Biochemist: How does an antibody grip a largely helical surface where greasy side chains sit among charged ones? Covering the first is favorable, but burying the second without partners is costly.

The target is an ANR family transcriptional regulator from Enterobacterales: MKSFSVFQQVATTAARFERTGDFVTAARLWRKAFVISVNPANENWCQVRAQHCENVLRRLTGNVMNSIGGVA

The starting antibody Fv is: VH: QVQLQQSGPELVRPGVSVKISCKGSGYTFTDYFLHWVKQSHAESLEWIGVIYPGKGKTNYNQKFKDKATMTVDISSSTAYLELARLTSEDSAIYYCAREDIVYFPFAYWGQGTLVTVSS VL: DIVMTQTPKFLLVSAGDKVTITCKASQSINRELTWYQQKPGQSPKLLIYYASTRHAGVPDRFTGSGYGTDFTFTISTVQAEDLAVYFCQQQLKTVYTFGGGTKVEIK

A model of the two together, with the target as the first chain:
């Protein structure tokens, strides 16, 4: 019971990159976690976090950045 | 130990299709993204697409959208790549590759399946 | 698509030499760059990901560096078993793309 699911490992990693300011990597990982997730609450949470990271990137750069891993 | 075992070589005529397989073992097949990669010659690697077996969700390189179909059989932990209407340009080695969790590099590769299209 | 331009295409070196391979992306990929080794008759093998992180079990002589568009892969002291084609790959966004490869031969 101490192992984390693949979803939890990806989402935890995404959150770590977000906290340390790597919003490019964080957004990519949140979008992967969205694909992996199995329930609507987790899907919504991942989508909200990914959008937040992408919004921060737009503010920092003044441009639309590459945002998407998608299924990738 | 994570292993990806691919089906054997295929020698086929132009115009037919081929379906090659990639069996995953040593891990939970439905939990990881699986990719297909084409190698036409020693310096040419091309990404075909990715499938997430847990949901059957796919994303294709648009170059291969009308050529390749990726499917999975969860009960046998096996992924398939079907190549349609083969031409000599489809002759290549085809690899399946699985992502690692951290940063998702392609950490595990199948041995490759040689497809030869001859007239 | 993000084009990955890899140079040189071919290197002939002696054992003990330093090998340097560069990979240039047509747009910024931050650190989302991976290096693979493909020995004759084998599948690609992961060496380095996130531009500079060595995969488990990869010897210290293999290093990667770079950020943004310009990336460097180095073998500090090349050995006979390092004869291979080396590829970079970007994984920032689909379509994932590879460099054209660098064939390293040992004389």
């Amino acid at each position: 019971m101490k192992s984390f699911s693949v979803f939890q490992q990806v989402a935890t990693t995404a959150a770590r990159f977000e906290r340390t300011g790597d919003f490019v990597t964080a957004a990519r990982l949140w979008r992967k976690a969205f694909v992996i997730s199995v329930n609507p609450a987790n899907e919504n949470w991942c989508q909200v976090r990914a959008q937040h990271c992408e919004n921060v990137l737009r503010r920092l750069t003044g441009n639309v950045m590459n945002s998407i891993g998608g299924v990738a | 130990q994570v292993q990806l075992q691919q089906s054997g070589p295929e020698l086929v005529r132009p115009g037919v299709s081929v379906k090659i397989s990639c069996k995953g073992s040593g891990y939970t097949f439905t939990d990881y993204f699986l990719h297909w990669v084409k190698q036409s010659h020693a310096e040419s690697l091309e990404w075909i697409g990715v499938i997430y077996p847990g949901k059957g969700k796919t994303n294709y390189n648009q170059k291969f959208k009308d050529k390749a179909t990726m499917t999975v059989d969860i009960s046998s932990s096996t992924a398939y790549l079907e190549l349609a209407r083969l031409t000599s340009e489809d002759s290549a080695i085809y690899y399946c590759a699985r992502e690692d969790i951290v940063y998702f590099p392609f950490a595990y590769w199948g041995q490759g399946t040689l497809v030869t299209v001859s007239s | 698509d993000i084009v990955m331009t890899q140079t040189p295409k071919f290197l002939l070196v002696s054992a003990g030499d330093k090998v340097t391979i560069t990979c240039k992306a047509s747009q910024s990929i931050n650190r989302e760059l991976t290096w693979y080794q493909q020995k004759p008759g084998q599948s690609p093998k992961l060496l380095i990901y996130y531009a500079s992180t060595r995969h488990a079990g990869v010897p210290d002589r293999f290093t990667g560096s770079g950020y943004g568009t310009d990336f460097t892969f180095t073998i500090s002291t090349v050995q006979a078993e390092d004869l291979a084609v080396y590829f970079c790959q970007q994984q920032l966004k689909t379509v994932y793309t590879f460099g054209g490869g660098t064939k390293v031969e040992i004389k």

Structural biologist: Every structure and binding effect here is computed, not measured. H: and L: mark the antibody's heavy and light chains, target residues have no prefix, and numbering runs sequentially along each chain. Each variant is compared with the template, the best design so far.

Biochemist: What does H:Phe33Tyr do?

Structural biologist: H:Phe33, in CDR-H1, rests against Val35, Ile36 and Val71. The replacement is predicted to diminish binding sharply. No reliable bound arrangement emerges; perhaps this nonpolar patch cannot accommodate a hydroxyl.

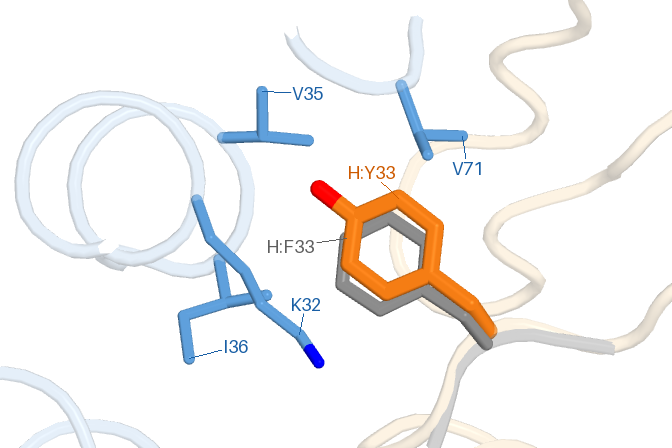
H:Phe33Tyr near Val35, Ile36 and Val71, with the old side chain gray, the new one orange and target residues blue. Here and below, any dashes link polar atoms that lie close in one sampled model; only those that persist from model to model count as bonds in the text.

Biochemist: And H:Phe104Lys + L:Tyr96Thr?

Structural biologist: H:Phe104, in CDR-H3, contacts Val10, Leu29 and Lys32, while L:Tyr96, in CDR-L3, hydrogen-bonds to the Ala72 backbone. Predicted affinity falls. The pose shifts, the threonine finds no lasting partner, and the lysine lies against Arg28, where like charges probably repel.

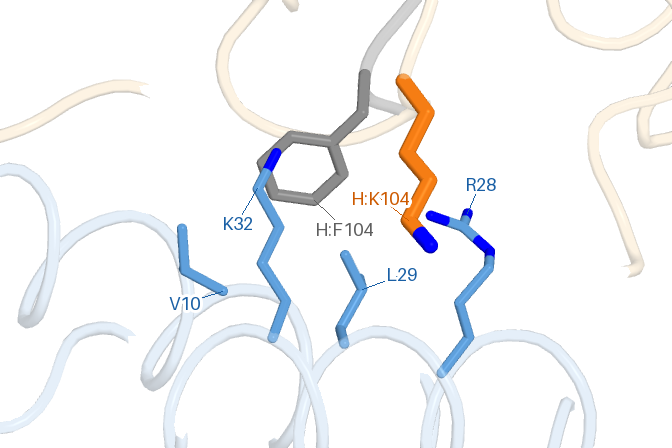
H:Phe104Lys near Val10, Arg28, Leu29 and Lys32.

Biochemist: What about H:Lys55Ser + H:Thr58Ser in CDR-H2?

Structural biologist: H:Lys55 forms a salt bridge with Glu43 and hydrogen-bonds to the Val35 and Ser37 backbone; H:Thr58 grazes Val71. Predicted binding hardly changes. H:Ser55 keeps only the Val35 bond and H:Ser58 has no stable contact, but H:Lys57 now reaches the Phe34 and Ser37 backbone, possibly compensating.

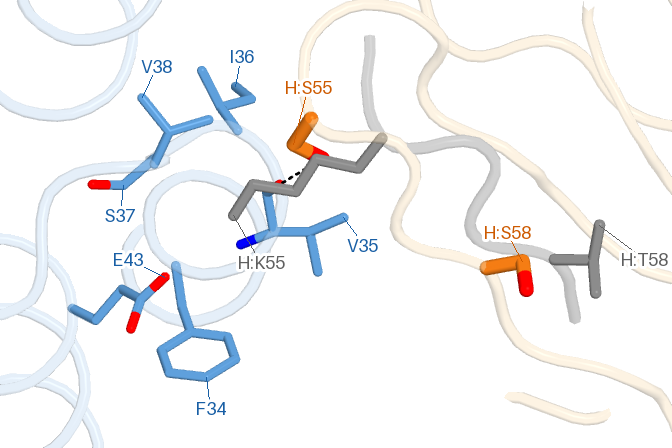
H:Lys55Ser + H:Thr58Ser near Val35, Ser37 and Glu43.

Biochemist: What happens with H:Tyr103Ser?

Structural biologist: This CDR-H3 tyrosine lies against Phe17 and Thr25, and its backbone hydrogen-bonds to Arg28. The modelled interface improves, making this the template. Serine only brushes Lys32, but the backbones of H:Asp100 and H:Ile101 now bond to that lysine. Removing the ring may let the loop settle better, though those bonds also appear in the inferior H:Phe104Lys variant and cannot be the whole explanation.

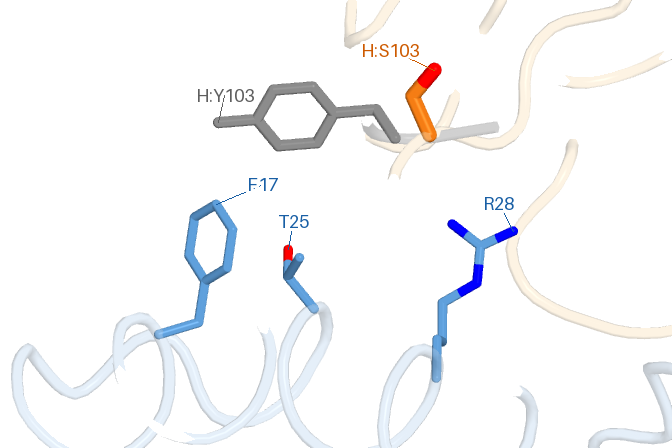
H:Tyr103Ser near Phe17, Thr25 and Arg28.

Biochemist: And L:Arg31Ile in CDR-L1?

Structural biologist: The arginine forms a salt bridge with Asp22. Predicted affinity stays level, so the template stands. Isoleucine scarcely reaches Asp22, while L:Asn30 regains Val24 and L:Glu32 bonds to Thr25, which may offset the lost bridge.

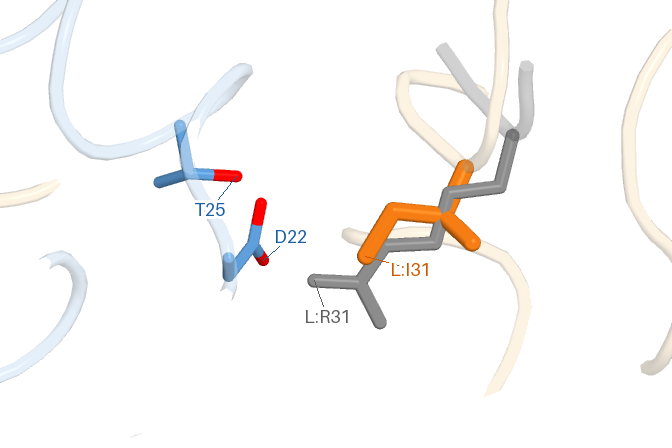
L:Arg31Ile near Asp22 and Thr25.

Biochemist: What of H:Val102Leu + L:Arg31Ile + L:Glu32His?

Structural biologist: H:Val102 contacts Gln9, Val10 and Thr13. L:Arg31 pairs with Asp22, and L:Glu32 touches Val24 and pairs with Arg28. The combination is predicted to boost binding and becomes the template. Leucine retains Gln9 and Val10, histidine lies against Thr25 and hydrogen-bonds to it, and L:Tyr96 bonds to Arg28. L:Arg31Ile is neutral alone, so the gain probably involves the other replacements, whose shares are unknown.

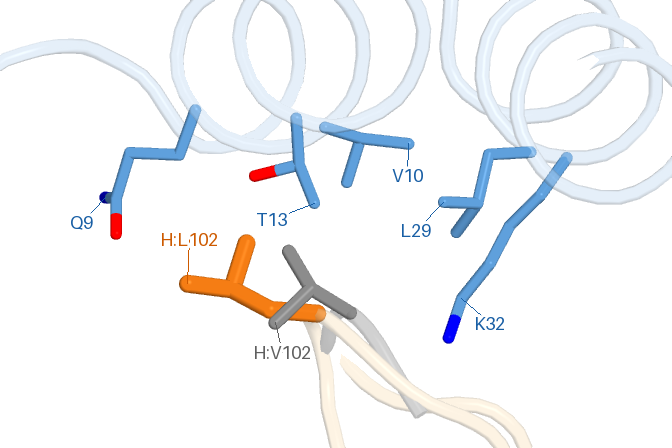
H:Val102Leu near Gln9, Val10 and Thr13.

Biochemist: How does H:Phe104Ile + L:Asn30Phe fare?

Structural biologist: H:Phe104 now sits against Arg28 and Leu29, and L:Asn30 against Val24. This variant is predicted to bind much worse. L:Phe30 adds Met65, but H:Ile104 has no consistent contact, and H:Ile101 loses its Lys32 bond. The shorter, branched side chain may fail to fill the ring's place.

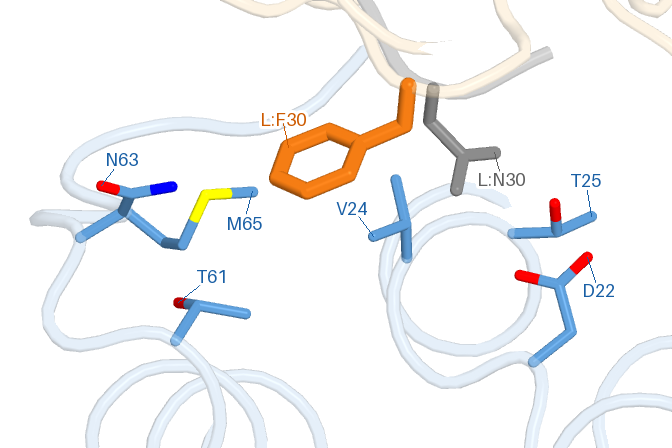
L:Asn30Phe near Val24, Thr25 and Met65.

Biochemist: And H:Phe33Leu + L:Tyr50Phe + L:Leu92Asp?

Structural biologist: H:Phe33 touches Lys32, Val35, Ile36 and Val71, and L:Tyr50, in CDR-L2, meets Phe17. L:Leu92 lies along Arg28 and bonds to it through the backbone. The modelled interface deteriorates severely. No dependable pose remains to interpret. Losing H:Phe33 is a suspect, given the tyrosine result, but any of these replacements could contribute.

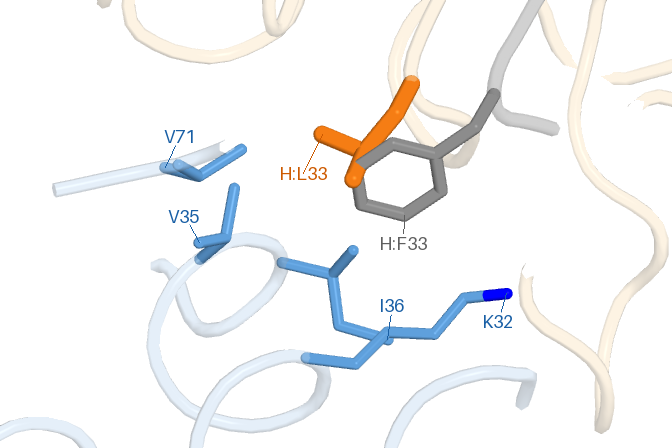
H:Phe33Leu near Lys32, Val35, Ile36 and Val71.

Biochemist: What about H:Asp100Ser + L:Lys93Tyr?

Structural biologist: H:Asp100 holds Lys32 through its backbone, and L:Lys93 skims Asn66 and Ser67. By the score, the variant is comparable and is not kept. Serine preserves the bond, as expected for a main-chain interaction. Tyrosine spreads over Met65, Ser67 and Ile68, so added contact need not bring a net gain.

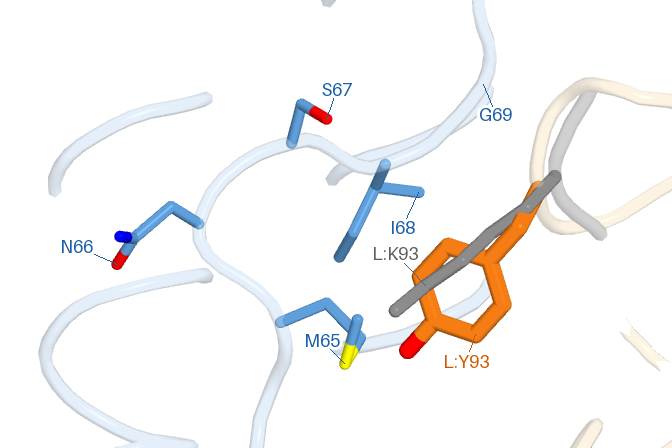
L:Lys93Tyr near Met65, Ser67 and Ile68.

Biochemist: And H:Tyr52Met + H:Phe104Trp?

Structural biologist: H:Tyr52, in CDR-H2, covers Val35 and Ile36, while H:Phe104 covers Arg28 and Leu29. Predicted affinity falls steeply. Methionine keeps only Val35, and tryptophan keeps both partners. Uncovering Ile36 or crowding by the larger ring could be responsible; the contacts do not settle it.

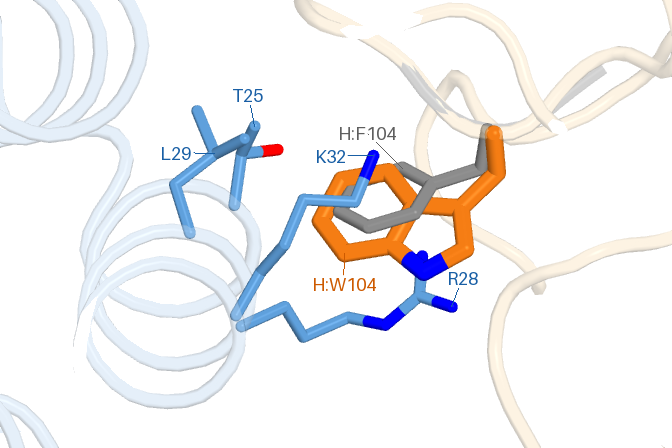
H:Phe104Trp near Arg28, Leu29 and Lys32.

Biochemist: What does H:Leu102Glu + L:Asn30Met + L:Gln91Glu do?

Structural biologist: H:Leu102 contacts Gln9 and Val10, L:Asn30 contacts Val24, and the L:Gln91 backbone bonds to Arg28. The set is predicted to diminish binding greatly. In a shifted pose, H:Glu102 just grazes Leu29, methionine moves to Glu54, and L:Glu91 hardly meets Arg28. Putting a charge beside nonpolar Val10 is one plausible cause.

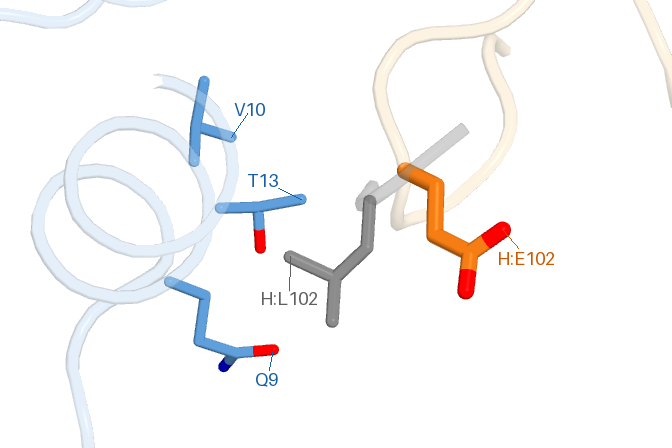
H:Leu102Glu near Gln9, Val10 and Thr13.

Biochemist: And H:Glu99Ala + L:His55Tyr?

Structural biologist: H:Glu99, in CDR-H3, forms a salt bridge with Lys32; L:His55, in CDR-L2, has no regular target contact. This pair is far inferior by the score. The prediction gives no trustworthy placement. Depriving Lys32 of its countercharge seems the likelier cause, although it is not isolated.

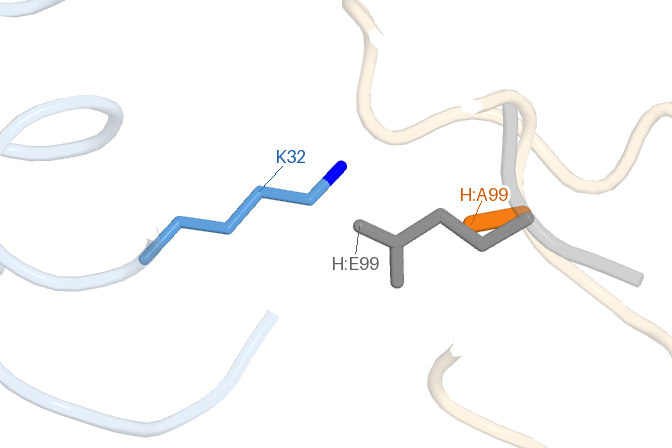
H:Glu99Ala near Lys32.

Biochemist: How about H:Pro105Ser + L:Gln91Asp?

Structural biologist: H:Pro105, in CDR-H3, makes no persistent target contact, and L:Gln91, in CDR-L3, bonds to Arg28 through its backbone. The variant is predicted to bind better and becomes the template. Aspartate keeps that bond and adds a salt bridge to Arg28, a plausible benefit. Glutamate makes no such bridge in its shifted variant, so length or accompanying replacements may matter. Serine stays clear of the target but could help by altering the loop.

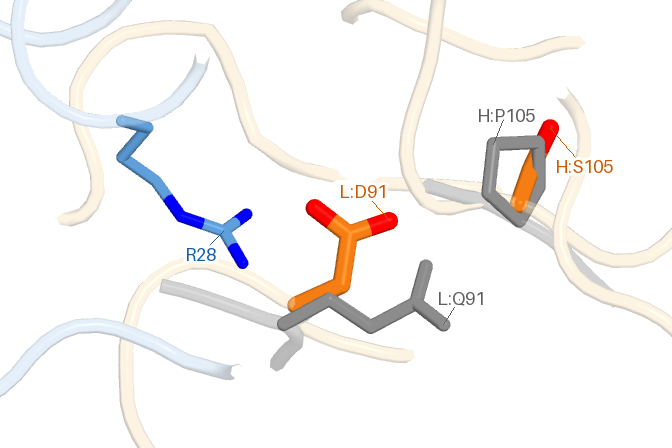
L:Gln91Asp + H:Pro105Ser, shown with Arg28.

Biochemist: And H:Tyr52Trp + H:Phe104Trp + L:Asp91His?

Structural biologist: H:Tyr52 covers Val35 and Ile36, H:Phe104 contacts Arg28, Leu29 and Lys32, and L:Asp91 pairs with Arg28. The modelled interface deteriorates markedly. Both tryptophans retain those contacts, but histidine forfeits the salt bridge, and H:Lys55 loses its bonds to Val35 and Ser37. Extra bulk and lost charge may both contribute.

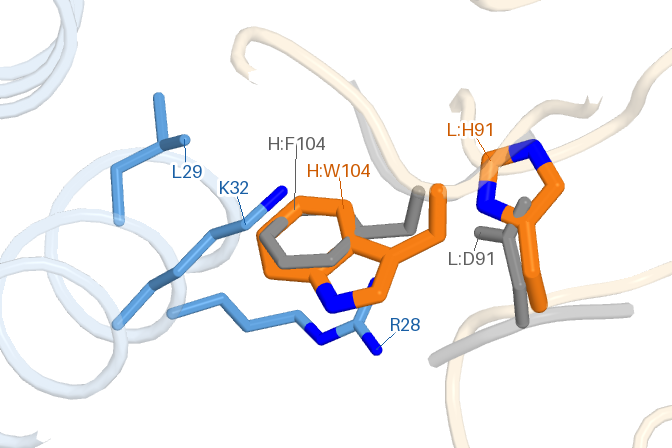
H:Phe104Trp + L:Asp91His near Arg28, Leu29 and Lys32.

Biochemist: What about H:Lys57Leu?

Structural biologist: This CDR-H2 lysine has no sustained target contact in the template. Predicted binding is essentially unchanged, and the replacement is set aside. Leucine only brushes Val35, probably burying too little surface to matter.

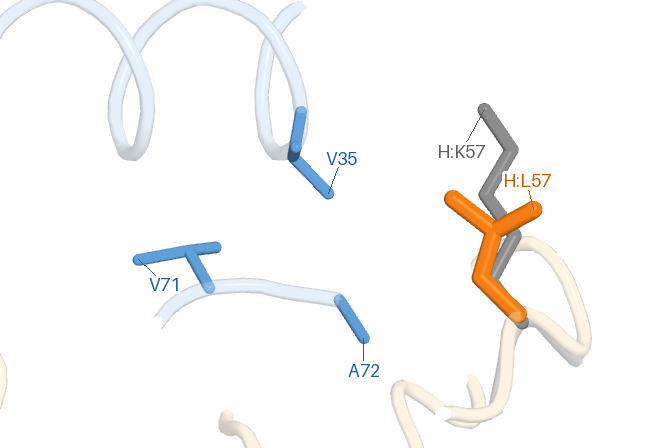
H:Lys57Leu near Val35, Val71 and Ala72.

Biochemist: And L:Asn30Ser?

Structural biologist: The asparagine touches Val24 and hydrogen-bonds to Thr25. Predicted affinity holds steady, and the template stays. Serine keeps Val24 but drops the bond, which apparently contributes little.

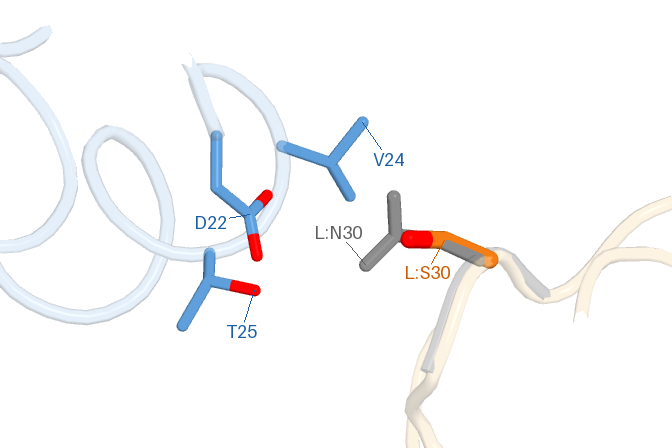
L:Asn30Ser near Asp22, Val24 and Thr25.

Biochemist: Which design is best overall?

Structural biologist: It carries H:Val102Leu + H:Tyr103Ser + H:Pro105Ser + L:Arg31Ile + L:Glu32His + L:Gln91Asp, and is predicted to bind far better than the start, with a confidently modelled interface.

Its sequence is: VH: QVQLQQSGPELVRPGVSVKISCKGSGYTFTDYFLHWVKQSHAESLEWIGVIYPGKGKTNYNQKFKDKATMTVDISSSTAYLELARLTSEDSAIYYCAREDILSFSFAYWGQGTLVTVSS VL: DIVMTQTPKFLLVSAGDKVTITCKASQSINIHLTWYQQKPGQSPKLLIYYASTRHAGVPDRFTGSGYGTDFTFTISTVQAEDLAVYFCQQDLKTVYTFGGGTKVEIK

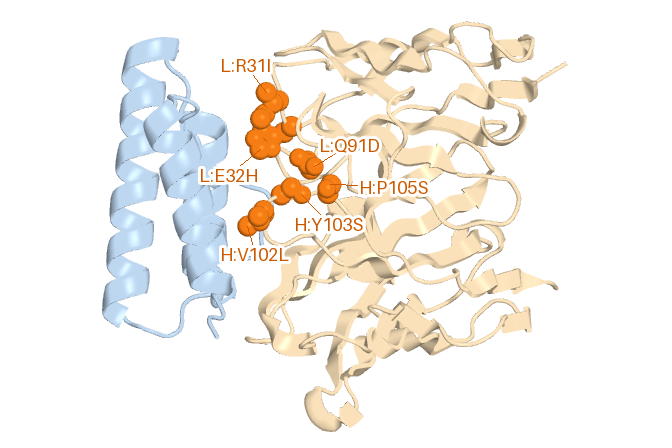
The final complex, with the target pale blue, the antibody pale orange and side chains differing from the start as orange spheres.

Biochemist: So what does this target want?

Structural biologist: The predictions favor aromatic cover for the Val35 and Ile36 patch, from H:Phe33 and H:Tyr52, and phenylalanine at H:104 against Arg28, Leu29 and Lys32. They favor acidic partners for those basic residues, H:Glu99 for Lys32 and L:Asp91 for Arg28. A small serine suits H:103, with the CDR-H3 backbone bonding to Lys32. The best design also has nonpolar leucine at H:102 and a hydrogen-bonding histidine at L:32, beside Thr25.

They disfavor a hydroxyl on H:Phe33. Less certainly, since the replacements come in combinations, they argue against lysine, isoleucine or tryptophan at H:104, a charge at H:102, and removing either acidic partner. Replacements at H:55, H:57, L:31 and L:93, and serine at L:30, make little predicted difference, so new contacts or salt bridges there appear to matter less than the fit around Arg28, Lys32 and the nonpolar patch.